# Reading a nanobody interface on an LTXXQ motif family protein

The starting design is a nanobody (VHH) modelled against a helical surface of an LTXXQ motif family protein, which it meets with all three CDR loops and part of its framework.

Starting design: EVQLVESGGGVVQPGGSLRLSCAASGFTLSDYYMYWYRQAAGIERELIAAILPRGIGFYVDSVKGRFTISRDNSENTMYLQMNSLRAEDTGLYYCARFNSGGDGGYPSGLLIWGQGTLVTVSS

Target: MIPAPELRRQLSRMREAHRQTQRQLDMVDRQITRRMTALIPGLLPRRSHYHRGKPADPGAFLERYRAQVSALTTERQPEIEALSLKLALQEQAIANFIERHGHEAGLSEQVP

Here is the predicted structure of the unmutated complex.
Amino acid sequence: MIPAPELRRQLSRMREAHRQTQRQLDMVDRQITRRMTALIPGLLPRRSHYHRGKPADPGAFLERYRAQVSALTTERQPEIEALSLKLALQEQAIANFIERHGHEAGLSEQVP
Amino acid sequence: EVQLVESGGGVVQPGGSLRLSCAASGFTLSDYYMYWYRQAAGIERELIAAILPRGIGFYVDSVKGRFTISRDNSENTMYLQMNSLRAEDTGLYYCARFNSGGDGGYPSGLLIWGQGTLVTVSS
Repeated sequence: MIPAPELRRQLSRMREAHRQTQRQLDMVDRQITRRMTALIPGLLPRRSHYHRGKPADPGAFLERYRAQVSALTTERQPEIEALSLKLALQEQAIANFIERHGHEAGLSEQVP
Repeated sequence: EVQLVESGGGVVQPGGSLRLSCAASGFTLSDYYMYWYRQAAGIERELIAAILPRGIGFYVDSVKGRFTISRDNSENTMYLQMNSLRAEDTGLYYCARFNSGGDGGYPSGLLIWGQGTLVTVSS
């Protein structure tokens, strides 16, 4: 039998670990975004004589942009997969903990 | 109100295919990590697949190469394409989203589930 204060501390530790994993995933996402921002000028068509008087083709830029995002994401795929699986398992563990111990620990999330 | 509704389950023979759907309402599906879980009789629900906001899917080893998660953001619907089905794939399939903090009407730290859709693989 685990006292209620100890149950609340355990849940707090699980929630902190979950936040850390989420921050790691957010950091990978920010790194991809930062890289994309640096690459955008190279994805725009050059202003050359064959483009004079013609609007840029938004579909061609969008295709190059999407291809580059895909390439950068694939480069980080193993890290993203590992962190995403870890996050999902942490979420399942938190949910199971609350289902098993929420009543005993007085864990109530009131909706205002 | 946040809601998830699974559909597309049925009875198939081993080696067959099914496509499950998860219609989401009350939130934008592509803003969240979304999950597929399954539950065989007498066993706790197990995670089988997930899709990230960026659209990348990932899978546990037991379904990798056979199952594909995807979504249609215009329909706010997630899918699970299940190929090469085996008897051990039989169970209730749920889509889920984690409630990380005070989404209206749901306690923090719980998974939000649909009602489940039954998949039976038998000869």

Residues are numbered sequentially along each chain, not by an antibody scheme. In CDR1, Y33 rests on target L25 and L87, while Y35 lies against target A88 and E91 and hydrogen bonds to the latter. In CDR2, R54 forms a salt bridge with target D29 and touches target I32, I56 meets target T73, and F58 covers target E81, S84 and L85.

In CDR3, F98 sits against target H18, E91 and I94, and G109, L110 and L111 run alongside target A95 and I98. From the framework, L47 touches target A88 and the backbone of R45 hydrogen bonds to target Q92.

Each round makes a replacement in the working design, the best binder so far. All structures and outcomes here are model predictions, and none has been tested experimentally.

## Round 1: F98->K

Does F98->K make the nanobody bind the target better? No, predicted binding stays about the same.

Where the ring lay against target H18, E91 and I94, lysine forms a salt bridge with E91, hydrogen bonds to H18 and touches target Q22 and L87. However, the binder shifts, and its G109 loses a backbone hydrogen bond with target A95. Gains and losses appear to cancel, and F98 stays.

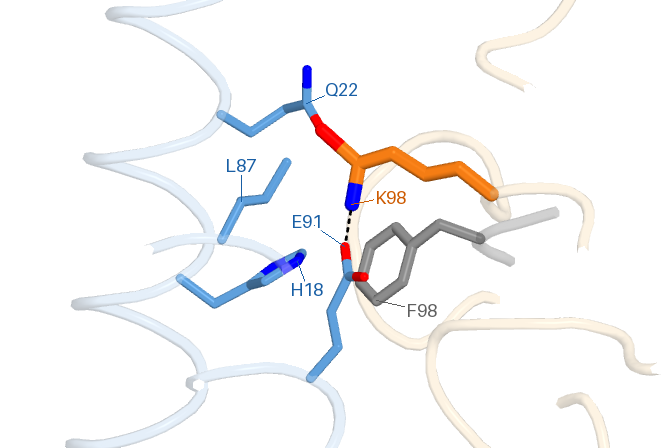
F98->K near target H18, Q22, L87 and E91, with the old binder laid onto the new pose, the old side chain gray, the new one orange and target residues blue. Throughout, dashed lines are the polar contacts of just the one model drawn; the text follows the consensus of the predictions, so the two can differ.

## Round 2: F58->A

Would swapping the working design for the F58->A variant improve it? Yes, a large improvement is predicted.

Phenylalanine spans target E81, S84 and L85, whereas alanine reaches only E81. In exchange, binder L47 gains contact with target L85, and binder L52 with target I80. The ring may have been propping the surfaces apart, so that removing it lets its neighbours settle. A58 is carried forward.

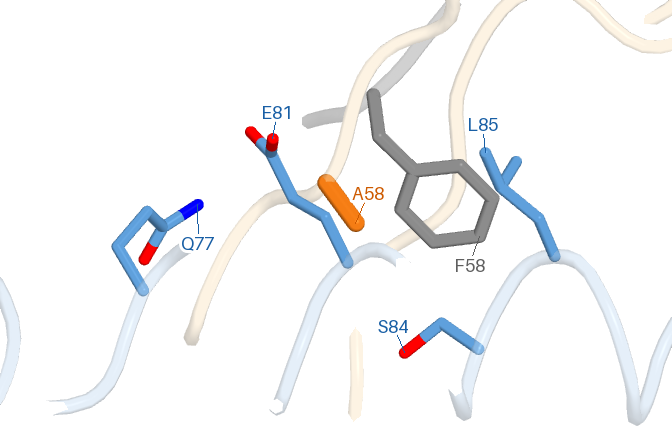
F58->A beside target Q77, E81, S84 and L85.

## Round 3: A58->L

After A58->L, does binding go down? Yes, it is predicted to fall sharply.

Alanine fits against target E81, but the leucine variant cannot be placed reliably on the target, so its contacts are unknown. With both leucine and phenylalanine far behind alanine, space here seems limited. A58 stays.

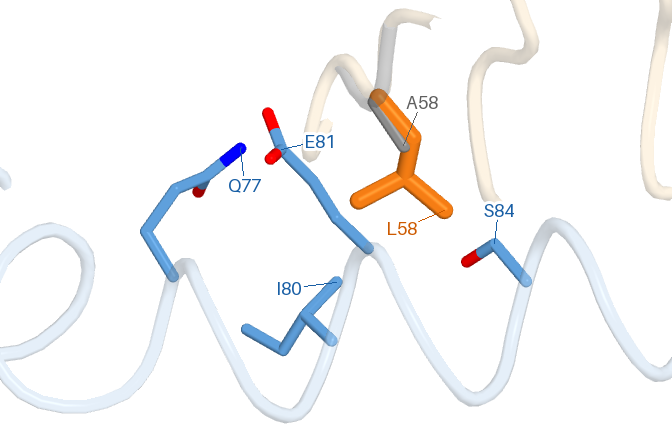
A58->L laid onto the earlier design's pose, near target Q77, I80, E81 and S84.

## Round 4: L111->S

Does L111->S strengthen binding? No, the modelled binding is much worse.

In the working design, L111 leans on target Q92. With serine, no dependable binding arrangement emerges. A small polar side chain may remove nonpolar bulk that supports the contact or the shape of CDR3, though there are no new contacts to check this against. Leucine is retained.

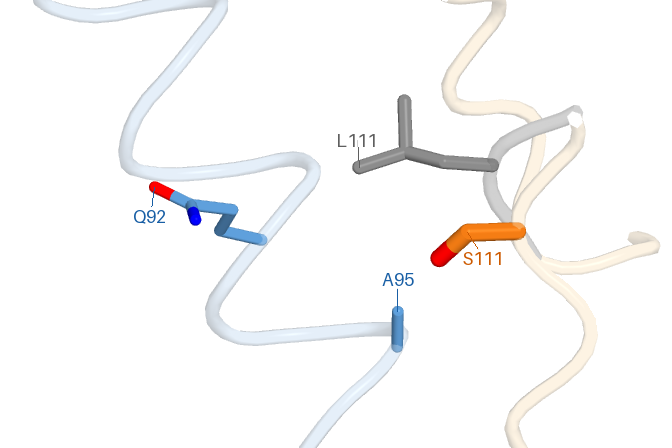
L111->S beside target Q92 and A95.

## Round 5: F98->Y

Would the F98->Y variant improve on the working design? Yes, it is a predicted improvement.

Both rings lie against target H18 and E91. Elsewhere, binder Y37 stops resting on target Q92, and binder L52 on target I80. Tyrosine's hydroxyl may suit the polar surroundings, but it forms no new hydrogen bond to the target, and the contacts do not explain the gain. Y98 joins the working design.

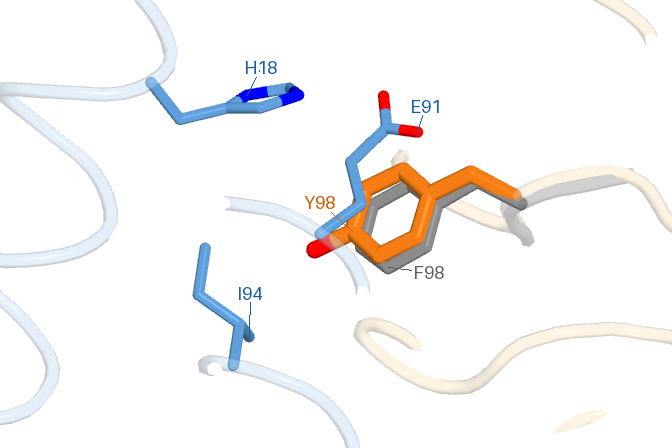
F98->Y among target H18, E91 and I94.

## Round 6: L111->F

Does binding weaken after L111->F? No, it is expected to stay level.

L111 now only grazes target Q92 and A95, and the larger ring rests on both as well as target E91. Target Q92 gains a hydrogen bond from binder Y37 but loses the one from the backbone of binder R45. Another large nonpolar residue thus seems acceptable without adding much. L111 stays.

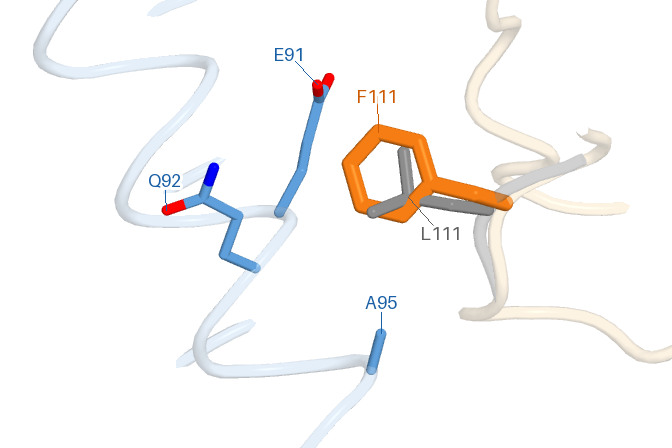
L111->F next to target E91, Q92 and A95.

## Round 7: R54->S

Does R54->S help the nanobody bind? Yes, predicted binding goes up.

Arginine lies along target D29 and I32, with a salt bridge to D29 and a hydrogen bond to target T33. Serine instead hydrogen bonds to D29 through both its backbone and its side chain. Binder Y33 gains hydrogen bonds to target D26, binder Y37 takes over from R45 in bonding to target Q92, and binder I56 leaves target T73.

A long, flexible arginine is costly to hold still, so compact hydrogen bonding may be worth more here than its salt bridge. S54 is carried forward with A58 and Y98.

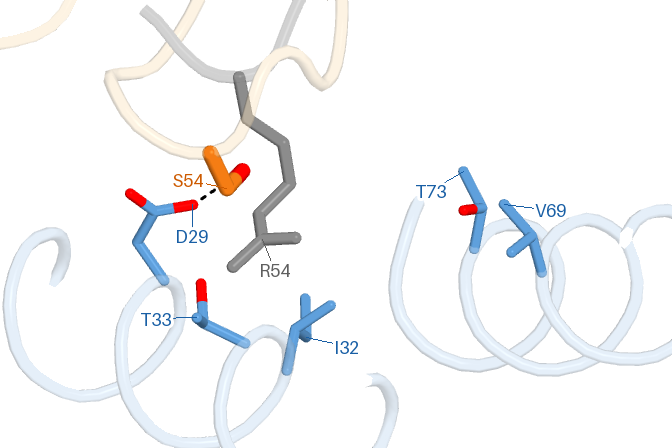
R54->S with target D29, I32, T33, V69 and T73.

## Round 8: S108->A

Would adopting S108->A improve the working design? No, it is predicted to be a lateral change.

Serine and alanine both merely brush target R15 and I98, which suggests that the hydroxyl contributes little to the interface. S108 is kept.

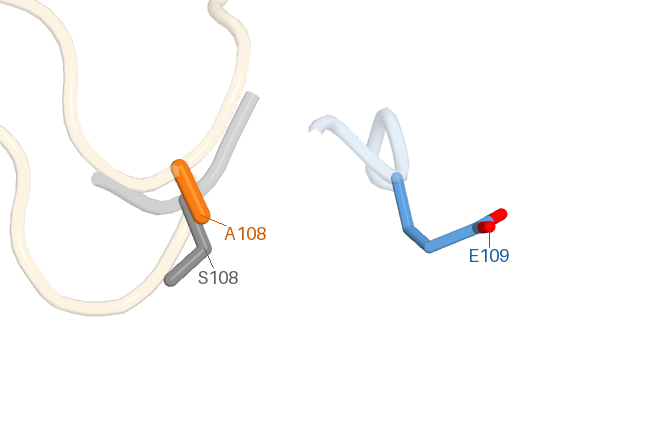
S108->A shown with target E109.

## Round 9: L111->K

After L111->K, does binding drop? Yes, the computed drop is large.

Leucine makes only glancing contact with target E91, and lysine forms a salt bridge with it. But the binder shifts, and its Y35 loses both the hydrogen bond to E91 and its packing against target A88 and E91. The new charge pair seems to displace a more valuable interaction. The working design keeps L111.

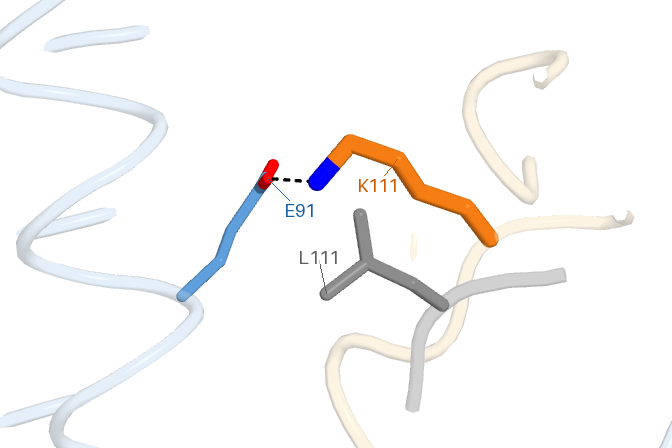
L111->K beside target E91.

## Round 10: L52->F

Does L52->F give tighter binding? No, binding is predicted to be far weaker.

Leucine nestles among target L25, D29 and I80, while the phenylalanine variant has no trustworthy placement. Both side chains are hydrophobic, so the likely difficulty is fitting a broad, rigid ring into that space. L52 remains.

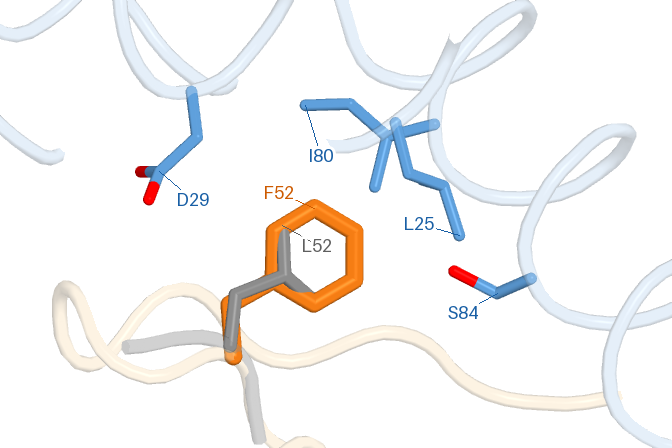
L52->F among target L25, D29, I80 and S84.

## Round 11: G109->L

Would switching to the G109->L variant be an improvement? No, a large setback is predicted.

Glycine skims target R15, I94, A95 and I98. With leucine the binder moves, and the new side chain only brushes target Q110 and V111. Binder E44 and Y98 gain hydrogen bonds to target Q92 and H18 respectively, but binder Y35 loses its hold on target A88 and E91. Glycine's small size or backbone freedom may be what lets CDR3 sit close. G109 stays.

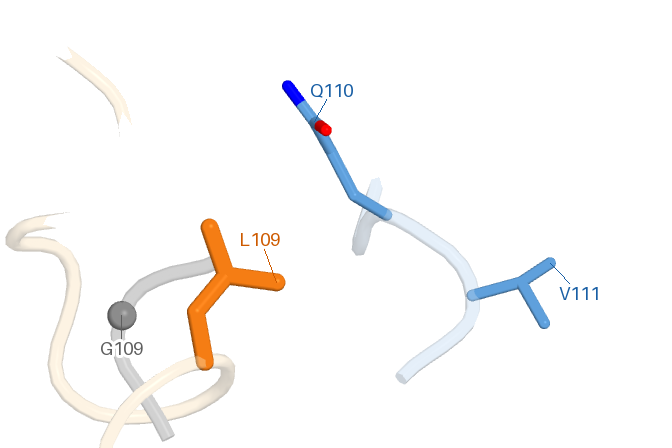
G109->L near target Q110 and V111, with the old binder laid onto the new pose.

## Round 12: Y98->I

Does binding decline with Y98->I? Yes, modelled binding declines steeply.

Isoleucine touches target H18 and E91, as tyrosine does, and adds target L87. Despite some other new contacts, binder Y35 parts from E91 and binder Y37 loses its hydrogen bond to target Q92. A shorter side chain that branches close to the backbone may disturb the arrangement around E91. Y98 is retained.

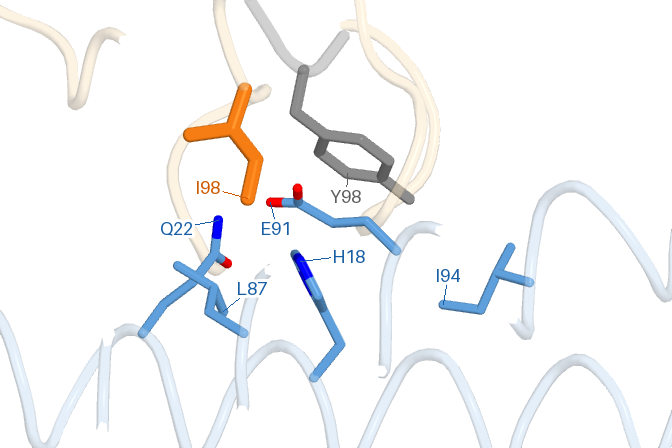
Y98->I with target H18, Q22, L87, E91 and I94.

## Round 13: I56->W

Does I56->W make the nanobody bind better? No, predicted binding is about the same.

Isoleucine rests on target I32 and I80. Tryptophan keeps both, extends to target L72, T73 and Q77, and hydrogen bonds to Q77. There appears to be room for a large ring, but the contacts do not explain why its wider reach brings no benefit. I56 stays.

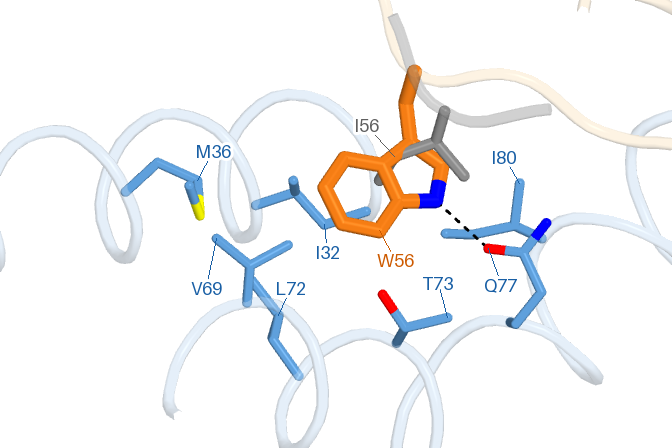
I56->W among target I32, L72, T73, Q77 and I80.

## Round 14: I56->L

Would trading the working design for the I56->L variant improve it? No, the prediction is a sideways move.

Leucine holds on to target I32 and gives up target I80. Together with the tryptophan result, this suggests that the position accepts hydrophobic side chains of quite different shapes. The working design is unchanged.

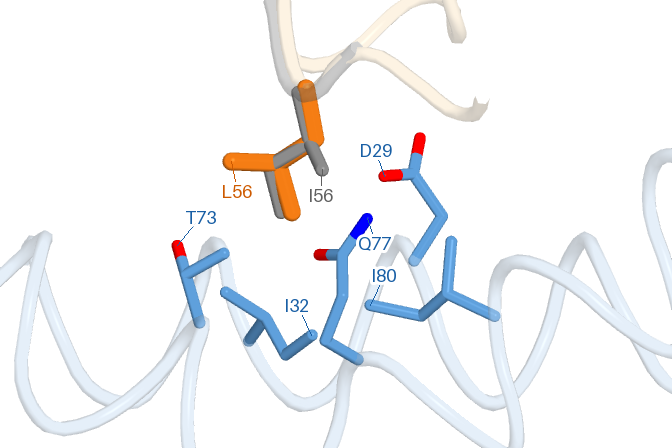
I56->L near target D29, I32, T73, Q77 and I80.

## Round 15: L110->M

After L110->M, does binding go down? No, computed binding holds level.

Leucine lies against target A95, and the longer, more flexible methionine also reaches target I98. Either seems to cover this nonpolar patch adequately, and L110 is kept.

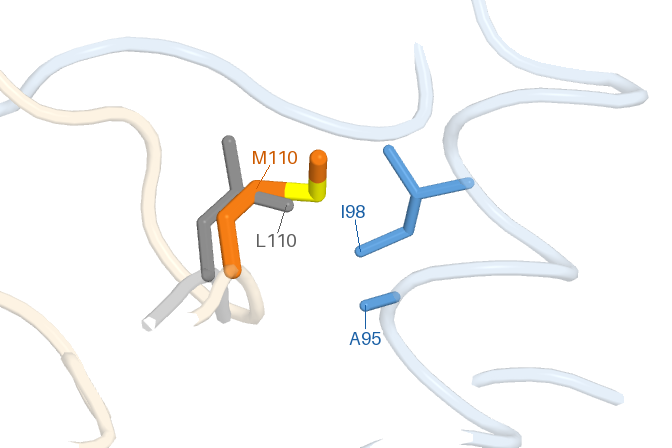
L110->M beside target A95 and I98.

## Round 16: G57->S

Does G57->S improve binding? No, it is expected to bind much worse.

The backbone of G57 hydrogen bonds to target Q77, and with serine the model finds no convincing way to seat the binder. Glycine can adopt backbone angles that strain other residues, so even a small side chain might disturb this part of CDR2. G57 remains.

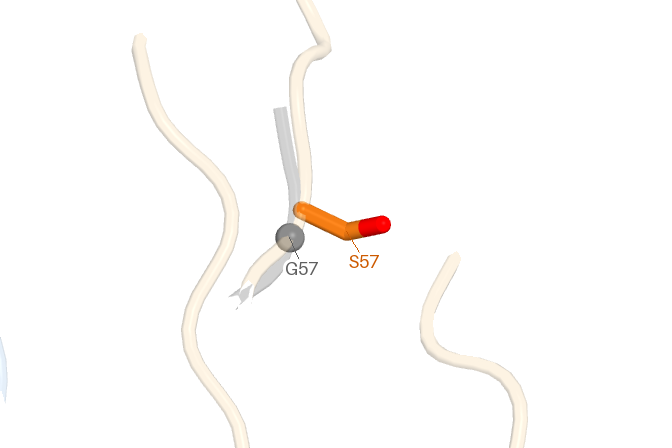
G57->S, with no target residue close enough to be drawn.

## Round 17: Y35->F

Would the Y35->F variant be a step up from the working design? No, it is a major predicted setback.

Tyrosine sits against target A88 and E91 and hydrogen bonds to E91. Phenylalanine lacks only the hydroxyl, yet the binder shifts and the ring is left just grazing target L87. Binder Y37 loses its bond to target Q92 and binder L110 leaves target A95, while binder I56 and Y98 pick up other contacts. The hydroxyl's bond to E91 probably helps register the whole interface. Y35 stays.

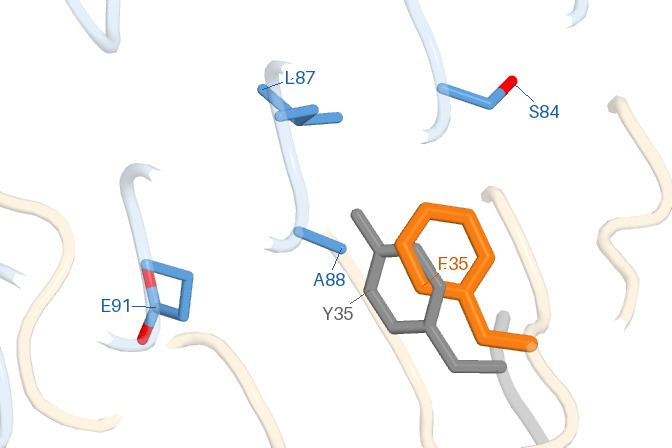
Y35->F with target S84, L87, A88 and E91.

## Round 18: G57->R

Is binding lower after G57->R? Yes, it is predicted to be much lower.

Arginine preserves the backbone hydrogen bond to target Q77. Binder Y37 loses its bond to target Q92, and binder L111 settles against target E91. These modest changes hardly explain so large a loss. Since serine also fares badly, the loop probably depends on glycine itself, which is retained.

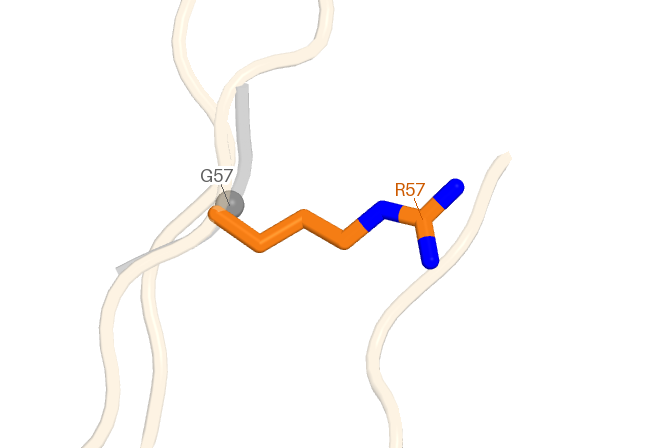
G57->R, with no target residue near enough to appear.

## Round 19: Y59->H

Does Y59->H make binding stronger? No, predicted binding stays about where it is.

Either ring makes only slight contact with target E81, so the position appears peripheral. Binder I56 regains contact with target T73 to no clear effect, and Y59 is kept.

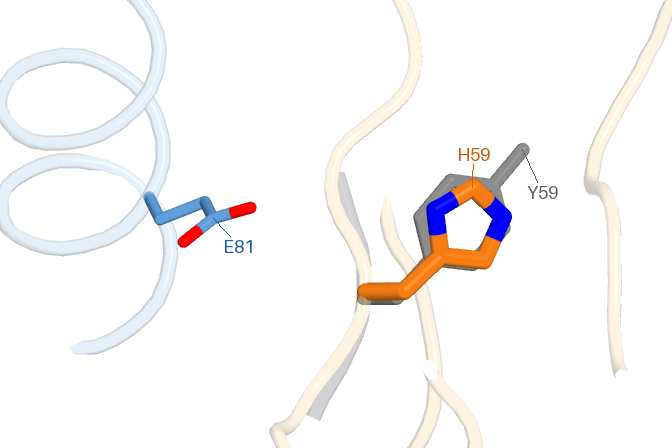
Y59->H beside target E81.

## What this target wants from a binder

The best design in the series is F58->A + F98->Y + R54->S. It is predicted to bind far better than the starting design, and its interface is modelled with confidence.

Final design: EVQLVESGGGVVQPGGSLRLSCAASGFTLSDYYMYWYRQAAGIERELIAAILPSGIGAYVDSVKGRFTISRDNSENTMYLQMNSLRAEDTGLYYCARYNSGGDGGYPSGLLIWGQGTLVTVSS

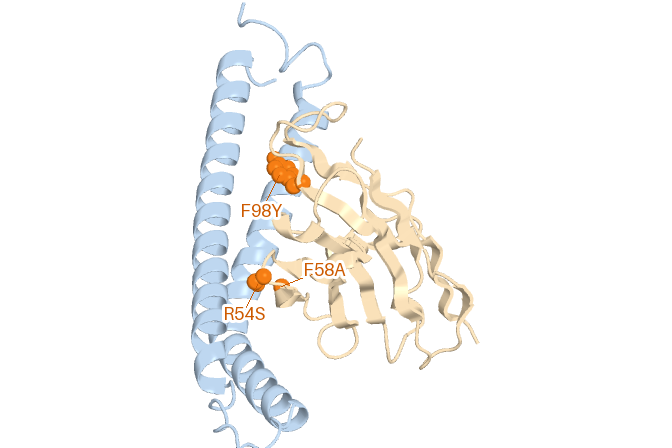
The whole final complex, with the target pale blue, the binder pale orange and the side chains from F58->A + F98->Y + R54->S as orange spheres.

The predictions favor tyrosines at binder positions 35 and 98, both against target E91. Y35 supplies a hydrogen bond, and every variant seen to lose that bond fares much worse. At 98, tyrosine outranks phenylalanine, lysine roughly matches phenylalanine, and isoleucine falls far behind tyrosine.

In CDR2 they favor a compact surface: serine at 54 to hydrogen bond with target D29, glycine at 57 by target Q77, alanine at 58 against target E81, and leucine at 52 among target L25, D29 and I80. In CDR3 they favor glycine at 109 and a large nonpolar residue, leucine or phenylalanine, at 111. Binder positions 56 and 110 accept the hydrophobic alternatives tried, and 59 and 108 tolerate histidine and alanine respectively.

Binder Y33 also contributes, lying on target Q22, L25 and L87 and hydrogen bonding to target D26. Framework Y37, L47 and K64 meet target Q92, L85 and E81 respectively. None of these binder positions is varied, so their preferences remain open.

The predictions argue against bulk at 58, phenylalanine at 52 or 35, replacing glycine at 57 or 109, and serine or lysine at 111. They do not reward extra contacts or salt bridges as such, and instead favor side chains that fit while leaving the hydrogen bond from binder Y35 to target E91 intact.